Engineer: The target is a DUF5678 domain-containing protein from an Acidobacteriota bacterium.

Target sequence: MSAEQKTRLAAELDYYAAHKREWLKEHCEKYVVIQDDNVLGFYASFEAAFRAGVGAFGVGRDFLVQQVLEHEPVYFVY

Starting nanobody, numbered sequentially: QVKLQESGGGLVQPGESLTLSCAVSVRVSSLYRLGWYRQAPGKQREMVASITSGGSTDYLDSVKGRFTVSRDNTKNTVKLQMNSLKPEDTAIYYCNAVEMKRNYYGAYWGQGTQVTVSS

Computed backbone of the complex, before any changes:
């Protein structure tokens, strides 16, 4: 019932938020790949990160690619 | 929530054609990239075709000239036209969407549709 309405990648975003401060020390501006609470690694570009995620998690499994930034971009409703 | 649902798979003879369709629950024009991946038993998964929000396409070399990816912004679908099918094209085909939000990307997948080309 409520599981179908959960935001996809919510767990991954929470995991990133909990570890961001430590990751900024050595991985600033790199792209981290996360599925559930599994961190695949840190990559120099989105495409490298995405390819690694597909390779490791296979097709059919959602994953997060998050750039490690001290301040995330702010989006305004236009 | 991005939801993806593939359809159009089936059993065909070599040389025949199939059209795969993927219904997407959000505006396809808002997605960073849409595409099709495939995986056969005992083989590595591979990107088959992709299309960006700007309309640029990319194809696996072995399907160039035979497969065409397209999207319909009005119907919120992405399609894969597969012509001149070969037994080597037998696989589960997955629709993939990449959504960009702020400074992160979500990679989302459908459940897959089986394409079987008889040998």
């Amino acid at each position: 019932m409520s599981a179908e309405q959960k935001t996809r990648l919510a767990a991954e975003l929470d995991y990133y938020a909990a570890h961001k401060r430590e990751w900024l020390k050595e991985h600033c501006e790199k792209y981290v790949v996360i599925q559930d609470d599994n961190v695949l690694g840190f990559y120099a570009s989105f495409e490298a990160a995405f390819r690694a995620g597909v390779g490791a998690f296979g097709v059919g499994r959602d994953f997060l690619v998050q750039q490690v930034l001290e301040h995330e971009p702010v989006y305004f409703v236009y | 929530q991005v939801k993806l649902q593939e359809s159009g798979g089936g059993l065909v003879q070599p040389g025949e054609s199939l059209t795969l369709s993927c219904a997407v629950s959000v505006r396809v024009s808002s997605l960073y990239r849409l595409g099709w991946y495939r995986q056969a038993p005992g083989k590595q998964r591979e990107m088959v075709a992709s299309i960006t929000s700007g309309g640029s396409t990319d194809y696996l070399d072995s399907v160039k000239g035979r497969f065409t990816v397209s999207r319909d912004n009005t119907k919120n679908t992405v399609k894969l036209q597969m012509n001149s099918l070969k037994p080597e094209d037998t696989a589960i085909y997955y629709c993939n969407a990449v959504e960009m939000k702020r400074n992160y990307y979500g990679a989302y997948w459908g459940q897959g549709t089986q394409v079987t080309v008889s040998s």

Analyst: All structures and binding effects here come from computation rather than measurement.

Engineer: In the binder's CDR3, R102 rests against target Y75 and hydrogen-bonds to it through the backbone. Is R102D predicted to be a poorer binder?

Analyst: No, an equivalent one, so the parent sequence stays. D102 has no lasting contact with the target, which suggests that the arginine's contacts contribute little.

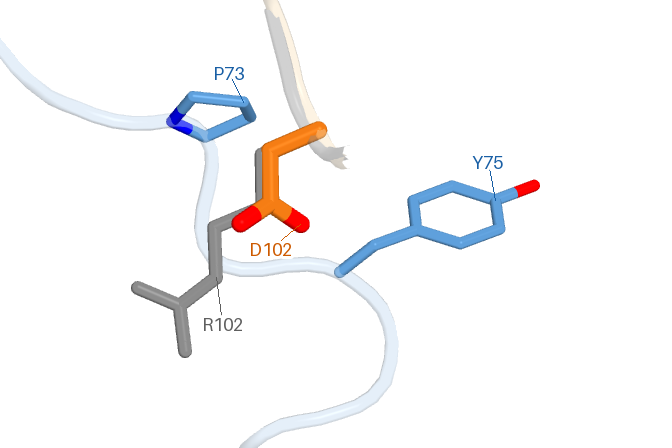
R102D near target P73 and Y75, with the old side chain gray, the new one orange and target residues blue. Each close-up shows one of several predicted models, with close polar atoms joined by dashes; a bond that most other predictions lack is treated as absent in the text.

Engineer: Binder N96 grazes target F50, while Y105 lies against target F46 and pairs backbones with target V65. Does N96W/Y105M strengthen predicted binding?

Analyst: No, it gets much weaker, and no reliable pose emerges. Tryptophan may crowd the interface, or methionine may poorly replace a flat ring, but this mutant cannot separate the two.

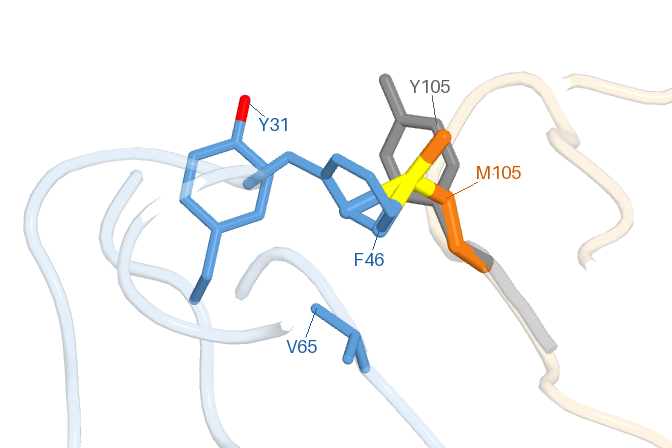
Y105M beside target Y31, F46 and V65.

Engineer: R102M/Y105V changes the binder residues that meet target Y75, F46 and V65. Comment on whether it favours or disfavours binding.

Analyst: It strongly disfavours predicted binding and leaves the pose uncertain. Since position 102 tolerates aspartate, I suspect the valine, which may be too short to replace the ring against target F46.

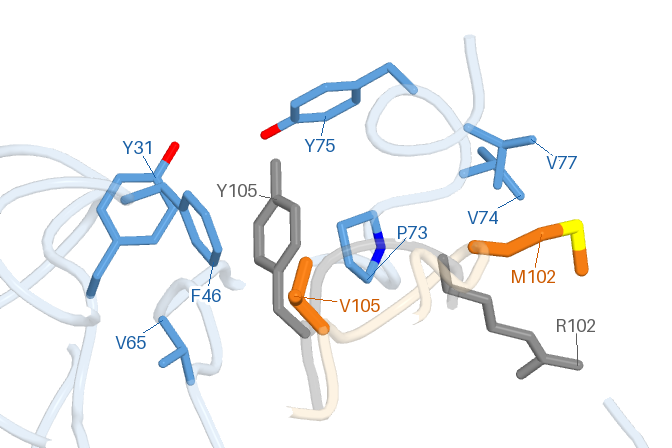
Y105V and R102M with target Y31, F46, V65, P73, V74, Y75 and V77.

Engineer: Binder Y108, in CDR3, sits against the target's loop residues R8, L9 and D62. Would Y108H be a stronger or a weaker candidate?

Analyst: Weaker, the prediction suggests, with no dependable placement. Histidine keeps a ring, but a smaller, more polar one that probably covers target L9 and the stem of R8 less well.

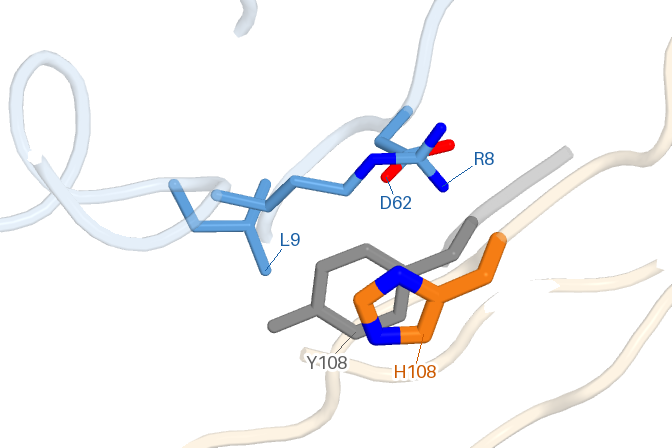
Y108H among target R8, L9 and D62.

Engineer: True or false: Y108V, replacing that same tyrosine against target R8, L9 and D62, changes binding very little.

Analyst: False; predicted binding deteriorates, and the pose is again unresolved. Neither a small ring nor a small hydrophobic group suffices, so the site seems to need tyrosine's breadth and reach.

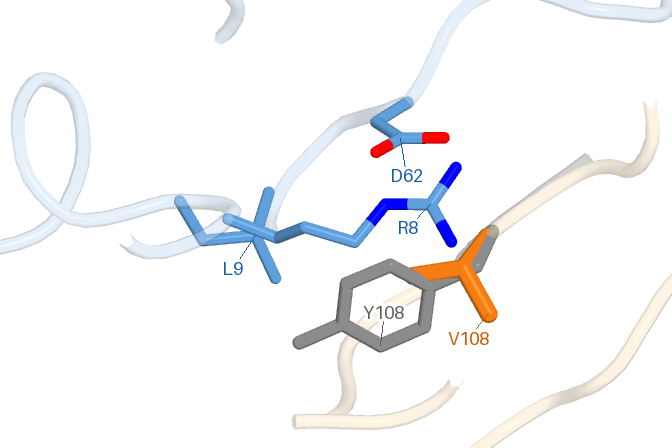
Y108V beside target R8, L9 and D62.

Engineer: Binder N103 pairs backbones with target Q67 and touches target E72 and P73. Y105 meets target F46 and V65. Is N103K/Y105F a poorer binder than the parent sequence?

Analyst: Yes, it is predicted to be poorer, without a trustworthy pose. Phenylalanine removes only a hydroxyl, while lysine adds length and charge, but either could be responsible.

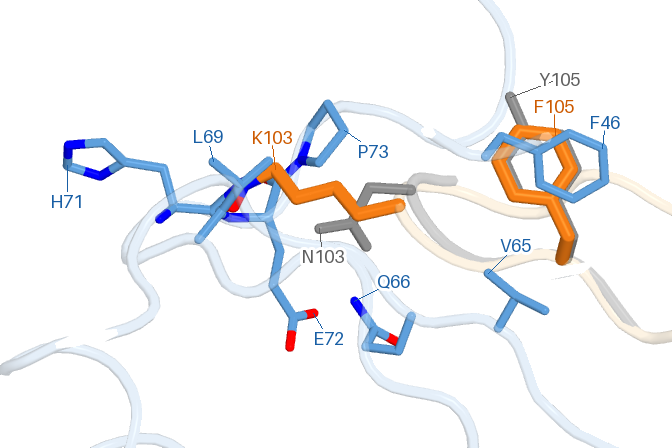
N103K and Y105F with target F46, V65, Q66, L69, H71, E72 and P73.

Engineer: Does N103L/Y105L, at those same positions along target Q67 and V65, strengthen binding?

Analyst: No, computed binding gets far weaker, and the binder finds no convincing position. Leucine can still make backbone hydrogen bonds, so the likelier cause is the loss of the polar amide, the aromatic ring or both.

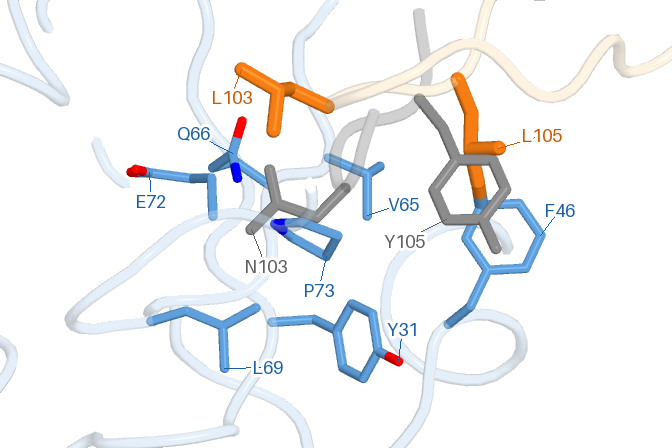
N103L and Y105L with target Y31, F46, V65, Q66, L69, E72 and P73.

Engineer: R102S shortens the binder side chain lying on target Y75. Does that favour or disfavour binding?

Analyst: Neither, in the prediction. S102 only brushes target P73, and binder Q1 gains a hydrogen bond to the backbone of target K6. The arginine again looks dispensable, but the parent sequence remains the starting one.

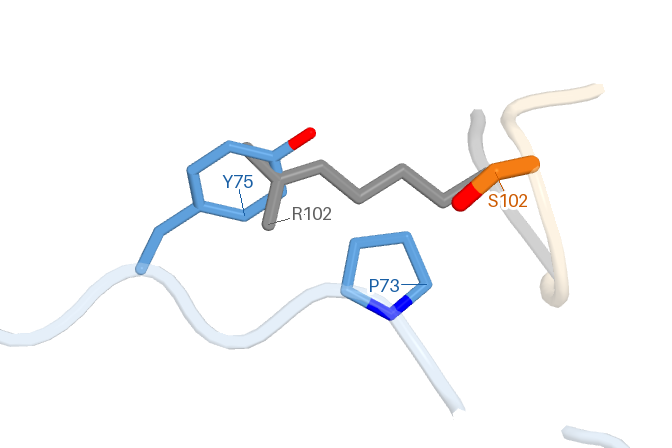
R102S near target P73 and Y75.

Engineer: Binder Y104, also in CDR3, contacts L13 in a target helix and L64 and Q66 in a target strand. Would Y104P be a stronger or a weaker candidate?

Analyst: Much weaker, by prediction, with no clear pose. Proline has little reach and restricts the backbone, which may distort the neighbouring pairing of binder N103 and Y105 with the target strand.

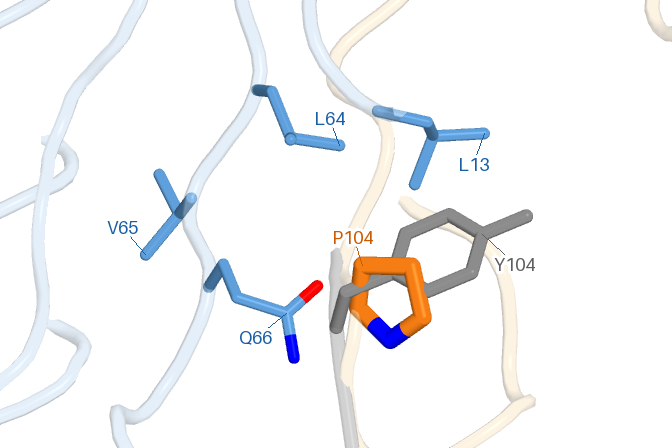
Y104P with target L13, L64, V65 and Q66.

Engineer: Binder Y32, in CDR1, touches target F46, and R102 lies on target Y75. True or false: Y32F/R102G changes binding very little.

Analyst: False; predicted binding improves, and this mutant becomes the parent sequence. F32 still meets target F46, while G102 just skims target P73 and Y75. Binder K101 now rests on target Y75, Y105 adds packing against target Y31 and V65, and N103 loses its packing on target E72. Glycine may let the loop settle, or phenylalanine may better suit its hydrophobic neighbour, but neither mutation is tested alone.

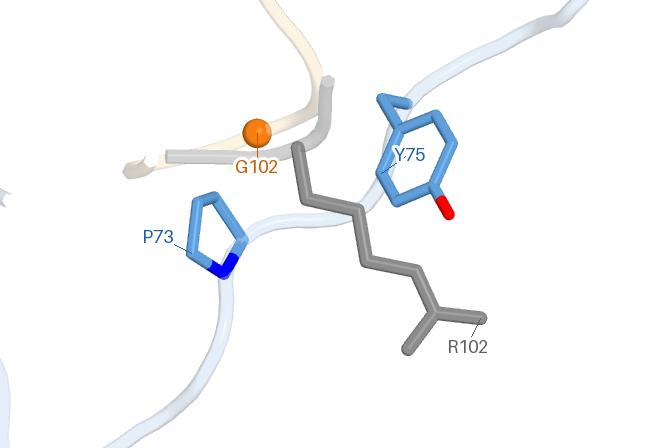
R102G near target P73 and Y75.

Engineer: Binder Y105 now contacts target Y31, F46 and V65, keeping its backbone pairing. Is Y105I a poorer binder?

Analyst: Yes, far poorer in the model, with no credible pose. This isolates position 105, where being hydrophobic is evidently not enough. A flat ring probably fits these aromatic neighbours better than a branched chain does.

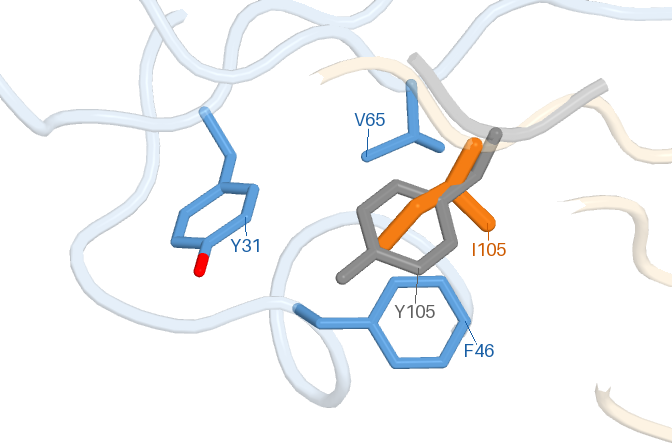
Y105I among target Y31, F46 and V65.

Engineer: Binder N96 grazes target F50. N103 now hydrogen-bonds to target Q67 and E72 and lies against Q67, L69 and P73. Does N96S/N103D strengthen binding?

Analyst: No, predicted binding stays about the same, so the parent sequence stands. S96 makes no persistent contact, while D103 keeps the backbone pairing with target Q67 and hydrogen-bonds to target Q66. Binder W109 gains packing on target V54, but K101 leaves target Y75 and Y105 leaves target Y31. Aspartate's similar size and polarity may preserve the fit.

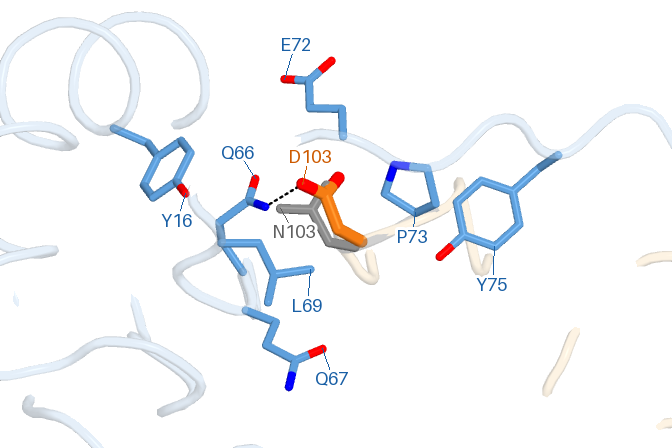
N103D with target Y16, Q66, Q67, L69, E72, P73 and Y75.

Engineer: N103W replaces that asparagine between target Q67, L69, E72 and P73. Comment on its effect on binding.

Analyst: It heavily disfavours computed binding, and the pose becomes unreliable. The bulky ring probably cannot fit where a compact polar group hydrogen-bonds beside the strand.

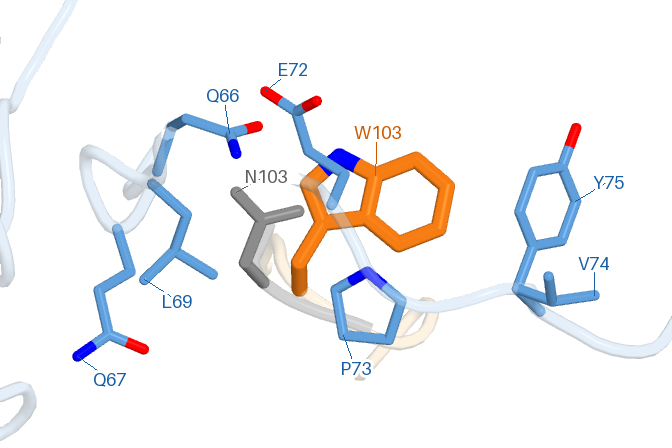
N103W with target Q66, Q67, L69, E72, P73, V74 and Y75.

Engineer: Binder K101, in CDR3, leans on target Y75. Would K101M be a stronger or a weaker candidate?

Analyst: Neither; it is predicted to be equivalent and is not kept. M101 holds the same contact, and binder Y108 picks up packing on target D62. The aliphatic chain seems sufficient against the ring, without a charge.

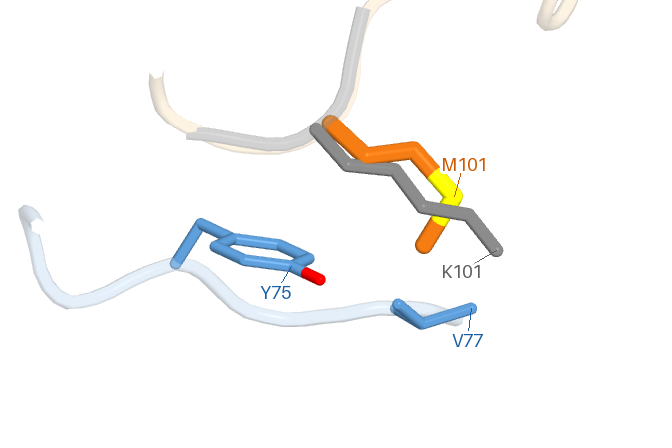
K101M near target Y75 and V77.

Engineer: Binder M100, in CDR3, has no stable contact with the target. True or false: M100Q changes binding very little.

Analyst: False; modelled binding improves, and M100Q joins the parent sequence. Q100 makes no stable contact either, although binder W109 gains packing on target V54. The contacts don't really explain the gain, and an indirect effect on the loop is only a guess.

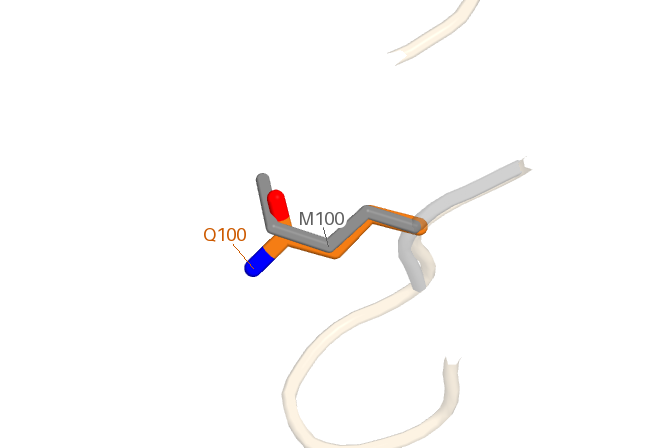
M100Q, with no target residue close enough to be drawn.

Engineer: Binder Y104 currently rests on target L13 and L64. Is Y104R a poorer binder than the parent sequence?

Analyst: No, it is predicted to be better, and it is kept. R104 retains target L13, drops L64 and reaches Q66 and F76. Binder N103 loses packing on target Q67, and Y105 on target Y31. Arginine's long stem may cover the leucine while its flat, charged tip suits the amide and aromatic ring. Unlike proline, it also leaves the backbone free to extend.

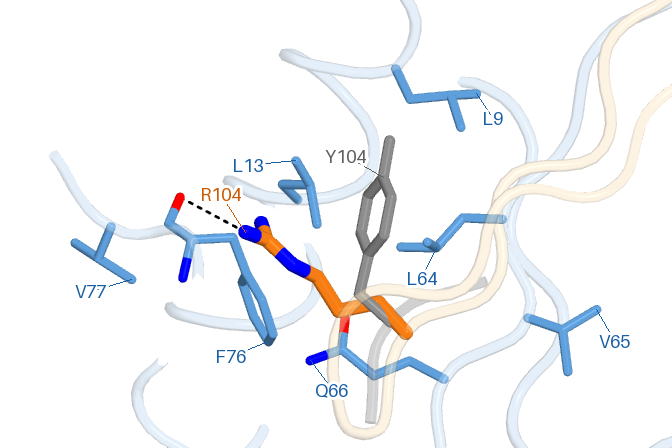
Y104R with target L9, L13, L64, V65, Q66, F76 and V77.

Engineer: Which design is best overall?

Analyst: Y32F/M100Q/R102G/Y104R, which has a confidently modelled interface and is predicted to bind far better than the start.

Final sequence: QVKLQESGGGLVQPGESLTLSCAVSVRVSSLFRLGWYRQAPGKQREMVASITSGGSTDYLDSVKGRFTVSRDNTKNTVKLQMNSLKPEDTAIYYCNAVEQKGNRYGAYWGQGTQVTVSS

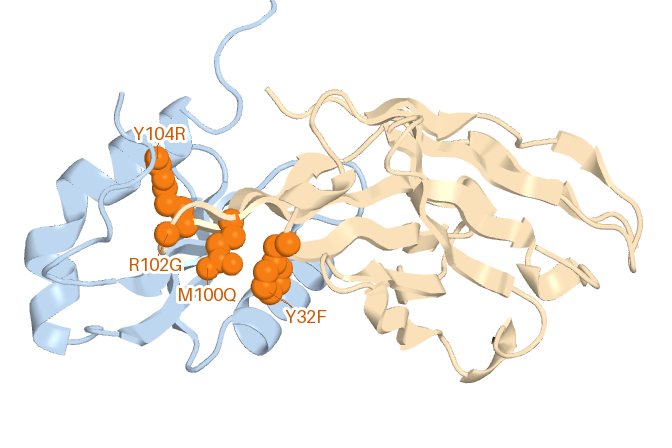
The whole final complex, with the target pale blue, the binder pale orange and side chains that differ from the start as orange spheres.

Engineer: What does this target want from a binder?

Analyst: The predictions favour a CDR3 that runs along the target strand, with binder 103, 105 and 107 pairing backbones with target Q67, V65 and F63. They favour a small polar residue at 103, tyrosine at 105 and 108, and a long side chain at 104, where arginine does best. Position 101 accepts lysine or methionine, and 102 tolerates small residues. Glutamine is preferred at 100, and F32 and G102 are supported as a pair.

Around that loop, binder F32, V98 and Y37 cover the hydrophobic patch of target F46, F50 and V54. Framework R45, Y94 and W109 gather around target V59, and binder R33 forms a salt bridge with target E47. Apart from position 32, those supporting positions are untested here.

The predictions argue against bulk at binder 103, proline at 104, aliphatic replacements at 105 and smaller side chains at 108.